Designing a nanobody against spore protein SP21

A proline, the second of two in a row, sits in a loop of bacterial spore protein SP21, with an aspartate just after it and hydrophobic strand residues nearby. This is the site addressed here by a nanobody, a single antibody domain. Every structure is a model, and computation, not measurement, decides whether a mutation raises, lowers or preserves binding.

Target sequence: MYRAGVERARRRNRVSRVPYENPNRRVWIPSVDVYETDNEYIINAELPGVSREDIAVELKNEVLLIKGERKPADNLLKGANLVKGESVYGPFTRRFILPPDADADNVKARYTNGVLSVVIPKRKEVQPKRVEIEVK

Starting binder sequence: QVQLVESGGGLVQAGGSLRLSCAASGFTLSRAYMAWYRQAPGKEREWVAAIRGFSGSTKYADSVKGRFTISRDNAKNTVYLQMNSLKPEDTAVYYCYVWNWTRYWGQGTQVTVSA

Computed backbone of the complex, before any changes:
Amino acid sequence: MYRAGVERARRRNRVSRVPYENPNRRVWIPSVDVYETDNEYIINAELPGVSREDIAVELKNEVLLIKGERKPADNLLKGANLVKGESVYGPFTRRFILPPDADADNVKARYTNGVLSVVIPKRKEVQPKRVEIEVK
Amino acid sequence: QVQLVESGGGLVQAGGSLRLSCAASGFTLSRAYMAWYRQAPGKEREWVAAIRGFSGSTKYADSVKGRFTISRDNAKNTVYLQMNSLKPEDTAVYYCYVWNWTRYWGQGTQVTVSA
Repeated sequence: MYRAGVERARRRNRVSRVPYENPNRRVWIPSVDVYETDNEYIINAELPGVSREDIAVELKNEVLLIKGERKPADNLLKGANLVKGESVYGPFTRRFILPPDADADNVKARYTNGVLSVVIPKRKEVQPKRVEIEVK
Repeated sequence: QVQLVESGGGLVQAGGSLRLSCAASGFTLSRAYMAWYRQAPGKEREWVAAIRGFSGSTKYADSVKGRFTISRDNAKNTVYLQMNSLKPEDTAVYYCYVWNWTRYWGQGTQVTVSA
């Protein structure tokens, strides 16, 4: 079984191409649209290919956190060769400050067709239990 | 750059009235959540009243319902707090608060209600 001489010649012809390793340093930032109705705040995050179990939604101290991990599809690793990779994978995070009347106790989330919809009702009583004051 | 300029505070006798103003620059108020907060000495800052930028709906703390009115003038990019039937317990520094996916606070204006 030979391979050393021929393999080196082929790689030498490809030396001018940029290594694929540079995309590993990019951070994926999901696209998000935000809506407001009389009764709700709605945040739609586009999370294509992200499994539901890999998504976490937290709302604490008026900060909404959407985090998780985008993983490559497993079926593409079984007998398939990556020819061109443009997608960004890895952990992701989005943060949003909400107004004091957001009702953190009644948040609902739905995940359909790669879109996470986080629905946050507005409080009927606009007296938050506590407002943290950040100076500077 | 967002700037909030509060005015209208002062000393008033119980039963009197004041109107606070908060003039905003650097964005359009009609799309922002606007509120008034107050802080008495030694107490935590508390919410008083709010007006929604999108709908224009108003909400009030129970302690001020029927006495205070929040309003806005979109042409002047200004929100107001009309305070009637003032009580000594209304004595506080009043702060303008604006939220448009970022939080902004005014510098505060002193309201003192004497018995």

Numbering runs sequentially along each chain and follows no antibody scheme. In the starting model, the binder's CDR1 lies against target Pro99, Pro100 and Asp101. CDR2 reaches target Glu36, Asp101, Lys122 and Val126, while CDR3 covers the hydrophobic strand residues and reaches Glu62. Each round makes one mutation in the parent sequence, the best design so far, and is compared with it.

1. Problem: You need a binder at least as good as the parent sequence. Does mutating Arg52 to Tyr, in CDR2, clear that bar? Solution: No, it is predicted to fall short. Arg52 forms a salt bridge with target Asp101 and rests against target Lys122, despite their like charges. The tyrosine variant has no reliable pose, plausibly because a neutral ring cannot replace the salt bridge. Arg52 stays.

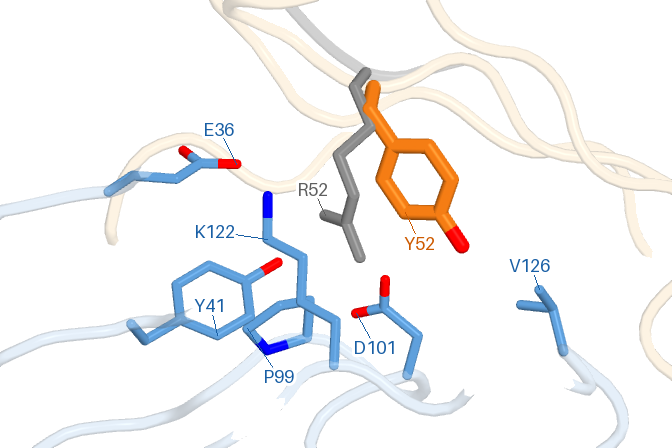
Arg52 to Tyr, overlaid on the parent's pose near target Asp101 and Lys122, with the old side chain gray, the new one orange and target residues blue. These views use one predicted model apiece and draw its polar contacts as dashes; the description keeps to bonds found in a majority of the models.

2. Problem: Is Lys59 to Leu, in CDR2, likely to make the binder stickier toward the target? Solution: Yes, it is predicted to be stickier. Lys59 lies against target Val126, whereas leucine only grazes target Asp101, Lys124 and Glu125. The binder shifts, and its Trp101 gains contact with target Tyr41. Leucine's own light contacts hardly explain the gain, which may come from the repositioning. Leu59 enters the parent sequence.

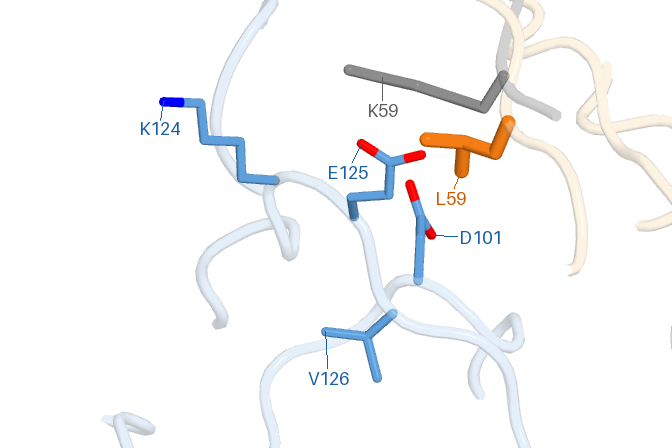
Lys59 to Leu, with target Asp101, Lys124, Glu125 and Val126.

3. Problem: Is binding gained or reduced with Arg103 to Thr, in CDR3? Solution: Predicted binding is greatly reduced. Arg103 pairs with the charge of target Glu62 and leans on target Ile97. With threonine, no dependable pose emerges. A short, neutral side chain presumably supplies neither the reach nor the charge needed here, and the mutation is dropped.

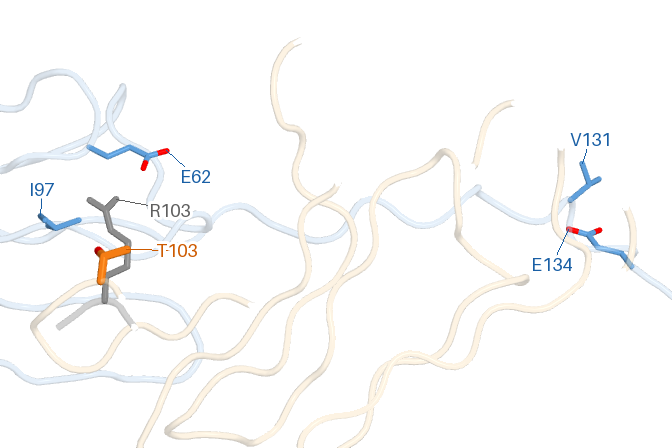
Arg103 to Thr, with target residues including Glu62 and Ile97.

4. Problem: Indicate whether Tyr33 to Leu, in CDR1, raises, lowers or preserves binding. Solution: It raises predicted binding by a large margin. Tyr33 spans target Pro99, Pro100 and Asp101; leucine keeps the last two. The pose shifts, bringing binder Tyr37 onto target Pro100 and binder Leu59 against target Asp101 and Arg123. Binder Phe54 leaves target Thr37 and Asp38, and binder Trp99 stops packing on target Ile97. The smaller side chain may let the proline loop settle more snugly against the nanobody. The parent sequence now carries Leu33 and Leu59.

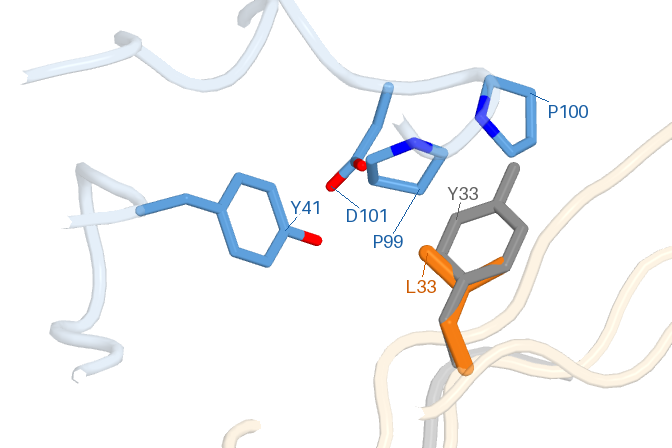
Tyr33 to Leu, with target Tyr41, Pro99, Pro100 and Asp101.

5. Problem: If Thr58 in CDR2 were mutated to Glu, would you call the result a stronger or weaker binder? Solution: Neither; predicted binding is comparable to before. Both side chains merely brush target Glu125. The position seems too peripheral for the added negative charge to matter much, even near another glutamate. The parent sequence keeps Thr58.

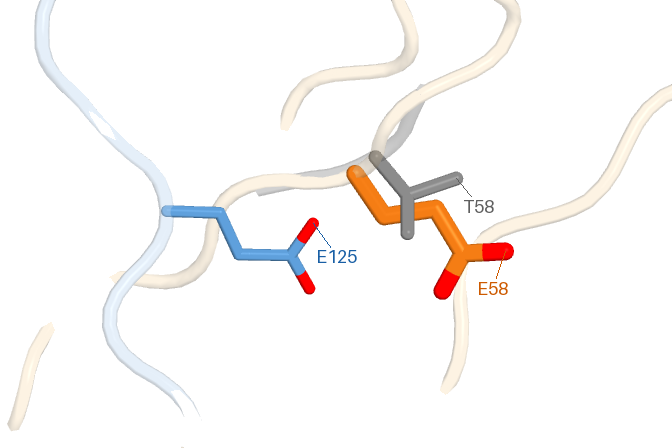
Thr58 to Glu, with target Glu125.

6. Problem: If you tried Leu59 to Tyr, in CDR2, what outcome would you anticipate? Solution: A steep decline in predicted binding. Leu59 nestles against target Asp101 and Arg123. Tyrosine keeps the Asp101 contact, reaches target Glu125 and hydrogen-bonds to the Arg123 backbone, but no longer packs against Arg123. These contacts do not clearly explain so large a loss. With lysine also faring worse, a compact, nonpolar side chain seems to fit best, and Leu59 stays.

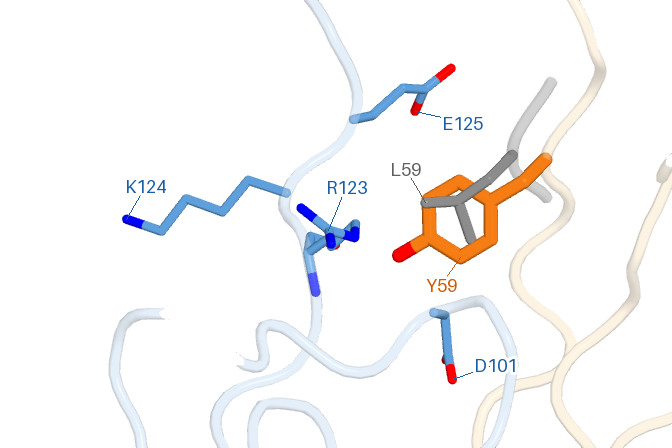
Leu59 to Tyr, with target Asp101, Arg123, Lys124 and Glu125.

7. Problem: Does Arg103 to Phe, in CDR3, give a binder at least as good as the parent sequence? Solution: No, it is predicted to fall far short. Phenylalanine still touches target Ile97 but cannot form the salt bridge to target Glu62. Binder Tyr37 also loses target Pro100, and binder Leu59 loses target Arg123. Taken with the threonine result, this suggests that arginine's charge matters and hydrophobic contact alone is insufficient. Arg103 is retained.

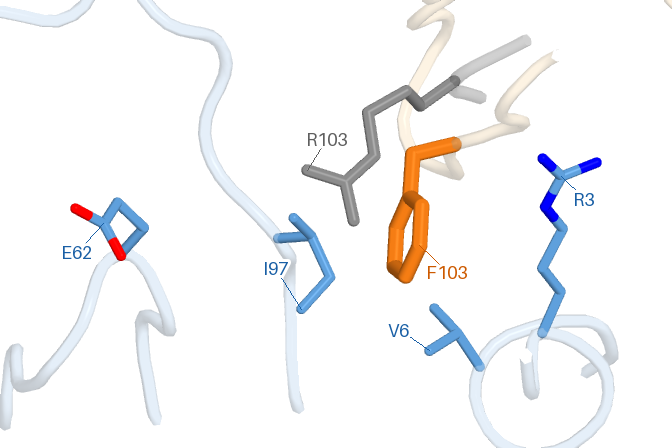
Arg103 to Phe, with target residues including Glu62 and Ile97.

8. Problem: Is Trp101 to Phe, in CDR3, likely to make the binder stickier? Solution: No, it is predicted to be less sticky. Binder Trp101 covers target Val34, Tyr41, Ile43 and Phe96, while phenylalanine reaches only Val34. A new hydrogen bond from binder Ser57 to target Glu125 apparently does not compensate. This hydrophobic strand surface seems to need the broader double ring, so tryptophan stays.

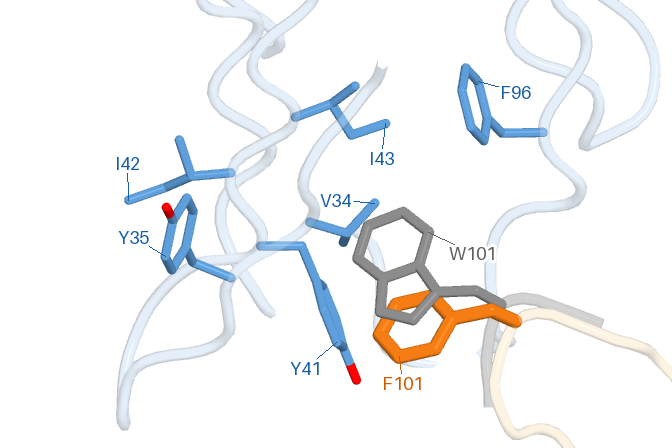
Binder Trp101 to Phe, with target residues including Val34, Tyr41, Ile43 and Phe96.

9. Problem: Is binding gained or reduced with Ser55 to Leu, in CDR2? Solution: It is sharply reduced in the prediction. Ser55 just skims target Asp38, and leucine finds no consistent partner. Binder Ser57 gains contact with target Glu125 and binder Trp99 with target Ile97, but binder Phe54 loses target Glu36. The larger side chain may disturb how CDR2 sits, though the contacts leave the size of the drop unexplained. The mutation is discarded.

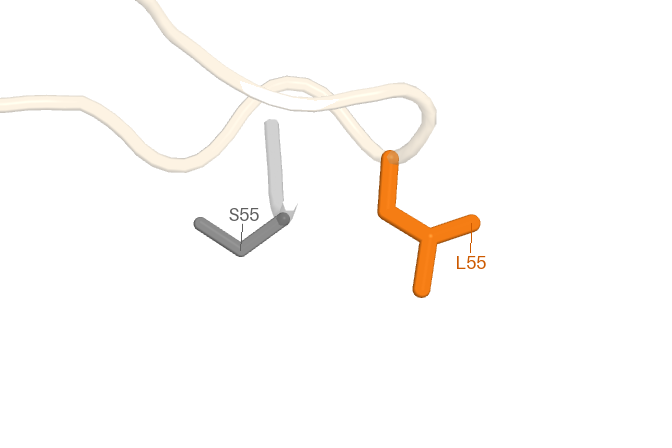
Ser55 to Leu, with the old binder overlaid on the new pose and no target residue close enough to draw.

10. Problem: Indicate whether Trp99 to Leu, in CDR3, raises, lowers or preserves binding. Solution: It lowers predicted binding greatly. Binder Trp99 rests on target Tyr41 and Pro99 and hydrogen-bonds to the backbone of target Ile97. The leucine variant cannot be placed with confidence. Leucine has neither a broad ring nor a side-chain hydrogen-bond donor, and either loss could contribute. Trp99 remains.

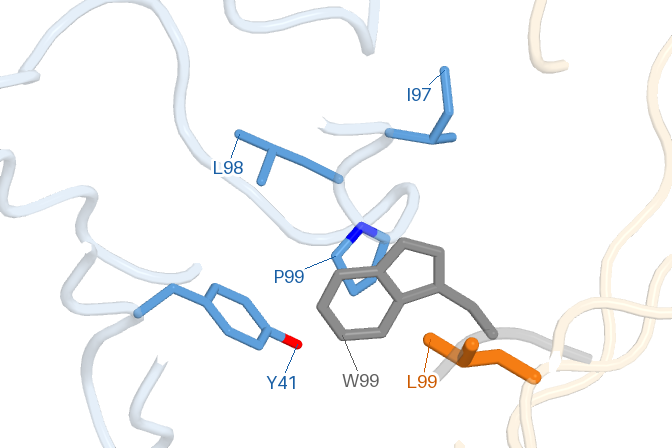
Binder Trp99 to Leu, with target Tyr41, Ile97, Leu98 and Pro99.

11. Problem: If Tyr97 in CDR3 were mutated to Asn, would the binder be stronger or weaker? Solution: Much weaker, by prediction. Binder Tyr97 lies against target Pro100, and aromatic faces generally pair well with proline rings. With small, polar asparagine the pose becomes uncertain, probably because that surface is missing. The parent sequence is unchanged.

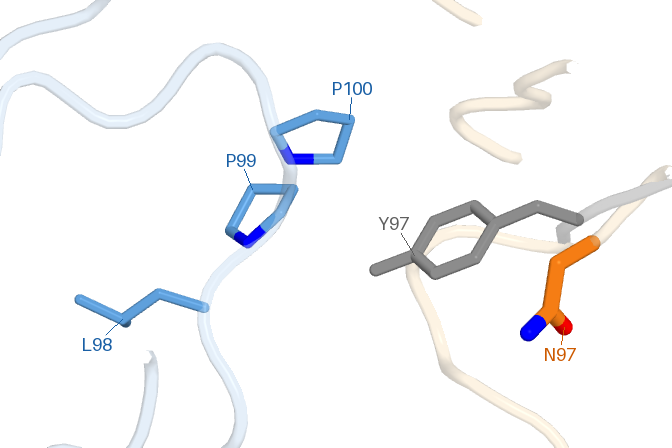
Binder Tyr97 to Asn, overlaid on the parent's pose beside target Leu98, Pro99 and Pro100.

12. Problem: What outcome would you anticipate from Tyr97 to Trp, at the same CDR3 position? Solution: A large decline in predicted binding. Tryptophan is aromatic too, yet no trustworthy pose replaces the one in which tyrosine meets target Pro100. Binder Leu33, Tyr37 and Trp47 also surround that proline, so there may be no room for a larger ring. Tyrosine is kept.

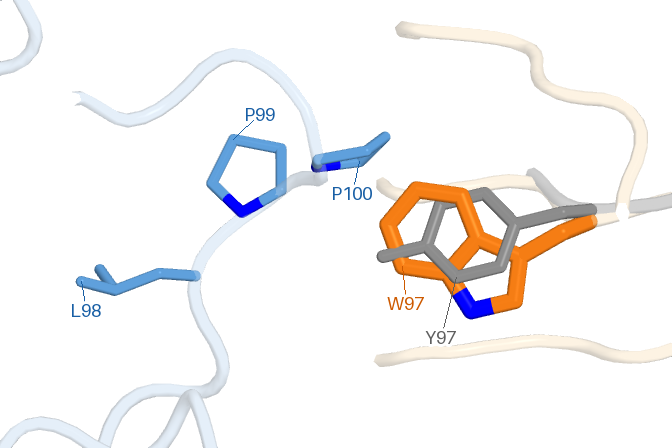
Binder Tyr97 to Trp, overlaid on the parent's pose beside target Leu98, Pro99 and Pro100.

13. Problem: You need to match or beat the parent sequence. Does Arg52 to Trp, in CDR2, clear that bar? Solution: No, it is predicted to miss by a wide margin. In the current parent sequence, Arg52 packs against target Asp101 and Lys122, forms the Asp101 salt bridge and hydrogen-bonds to the backbone of target Arg123. Tryptophan yields no convincing pose. Like tyrosine, it offers a rigid, neutral ring where a flexible, charged group seems needed, and it is set aside.

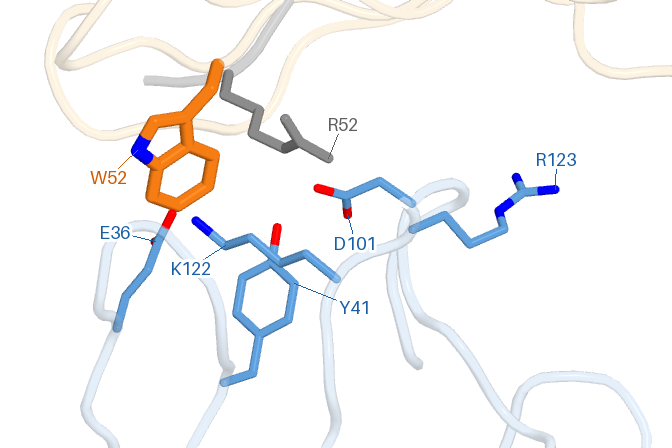
Arg52 to Trp, overlaid on the parent's pose near target Asp101, Lys122 and Arg123.

14. Problem: Is Arg52 to Met, in CDR2, likely to make the binder stickier? Solution: No, it is predicted to be far less sticky. Methionine is long and flexible but cannot reproduce arginine's bonds to target Asp101 and the Arg123 backbone, and the pose is again unresolved. Since both rings and a slender chain fare worse, the missing charged, hydrogen-bonding tip is a likelier cause than bulk. Arg52 stays.

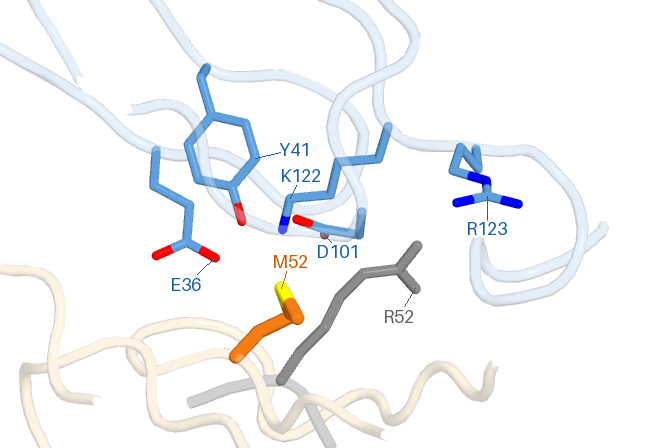
Arg52 to Met, with target residues including Asp101, Lys122 and Arg123.

15. Problem: Is binding gained or reduced with Ser55 to Ile, in CDR2? Solution: Computed binding is greatly reduced. Isoleucine presses against target Asp38, which serine only skims, while binder Leu59 loses target Arg123. Leucine fares similarly without that Asp38 contact, so the shared problem may be hydrophobic bulk in a loop position better suited to a small, polar residue. Serine is retained.

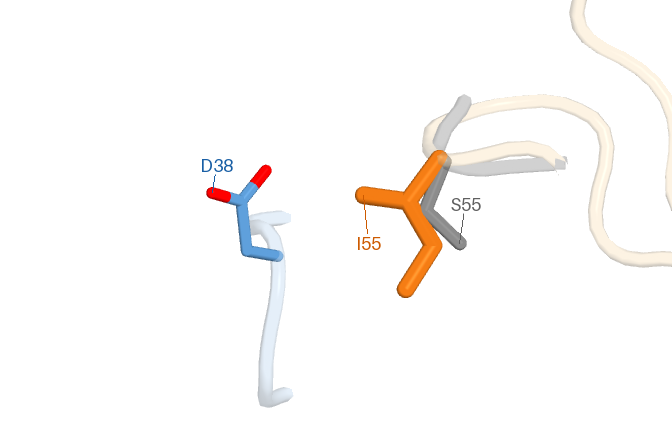
Ser55 to Ile, with target Asp38.

16. Problem: Indicate whether Trp99 to Tyr, in CDR3, raises, lowers or preserves binding. Solution: It lowers predicted binding substantially. Tyrosine keeps the hydrogen bond to the target Ile97 backbone and lies along target Ile97, Leu98 and Pro99, but gives up target Tyr41. The binder shifts: its Phe54 gains target Thr37 and Asp38, and its Trp101 gains target Pro99. Meanwhile binder Tyr37 and Trp47 both leave target Pro100, and binder Leu59 leaves target Arg123. The hydrogen bond alone appears insufficient, and tryptophan's shape may hold the whole interface in register. Trp99 is kept.

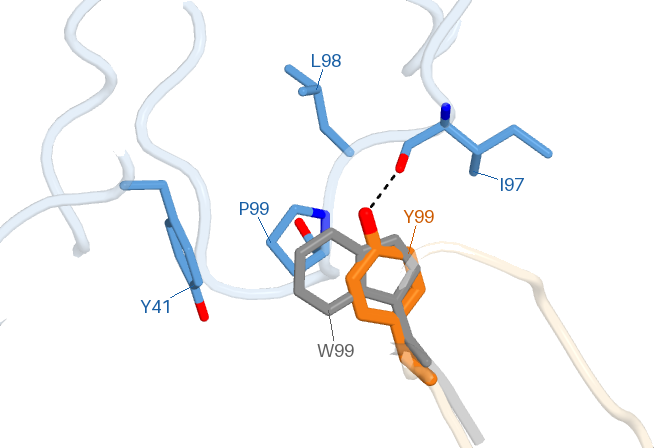
Binder Trp99 to Tyr, with target Tyr41, Ile97, Leu98 and Pro99.

17. Problem: If Tyr97 in CDR3 were mutated to Gly, would you call the binder stronger or weaker? Solution: Far weaker, as modelled. Glycine removes the side chain that meets target Pro100, and no well-defined pose remains. With smaller and larger replacements all faring badly, tyrosine's size and shape appear well matched to this spot. The parent sequence stands.

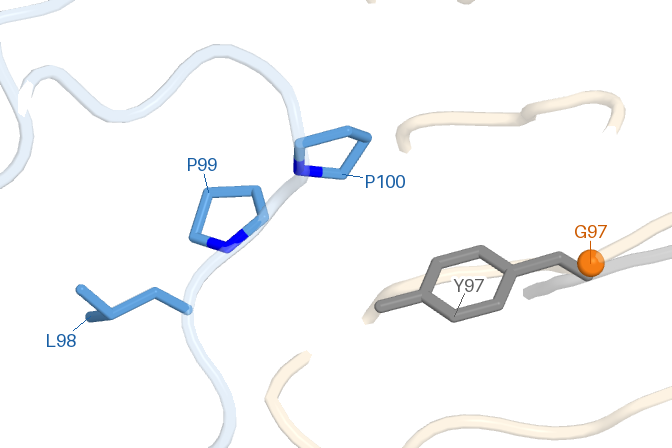
Binder Tyr97 to Gly, with target Leu98, Pro99 and Pro100.

The best design overall carries Lys59 to Leu and Tyr33 to Leu. It is predicted to bind far better than the starting nanobody, and its interface is modelled with confidence.

Final binder sequence: QVQLVESGGGLVQAGGSLRLSCAASGFTLSRALMAWYRQAPGKEREWVAAIRGFSGSTLYADSVKGRFTISRDNAKNTVYLQMNSLKPEDTAVYYCYVWNWTRYWGQGTQVTVSA

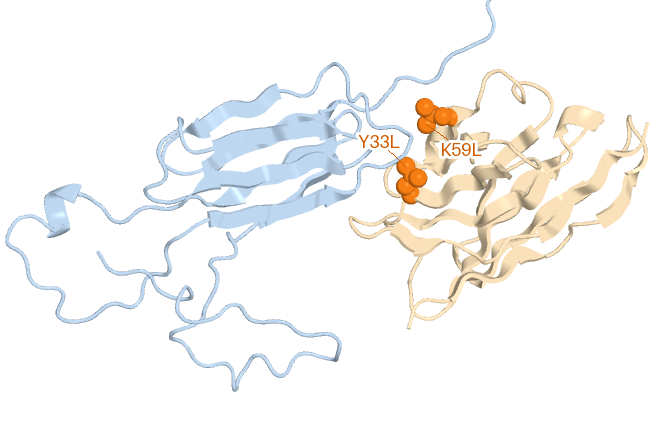
The final complex, with the target pale blue, the binder pale orange and the side chains that differ from the start shown as orange spheres.

What does this target want from a binder? The predictions favor enclosing target Pro100 with a modest aliphatic side chain, binder Leu33, and the aromatic rings of binder Tyr37, Trp47 and Tyr97. They favor two tryptophans in CDR3: Trp99 to span target Tyr41 and Pro99 while bonding to the Ile97 backbone, and Trp101 to cover target Val34, Tyr41, Ile43 and Phe96. They also favor two arginines, binder Arg52 for target Asp101 and binder Arg103 for target Glu62, along with leucine at binder position 59 against target Asp101 and Arg123.

Binder Phe54 meets target Glu36, and binder Lys65 reaches target Val126 and Pro128, but like Tyr37 and Trp47 these residues are never mutated, so their importance is untested. Binder position 58 accepts threonine or glutamate. The predictions argue against neutralizing either arginine, shrinking either CDR3 tryptophan, resizing binder Tyr97, placing tyrosine at binder position 33 or 59, or replacing binder Ser55 with a bulky hydrophobic residue.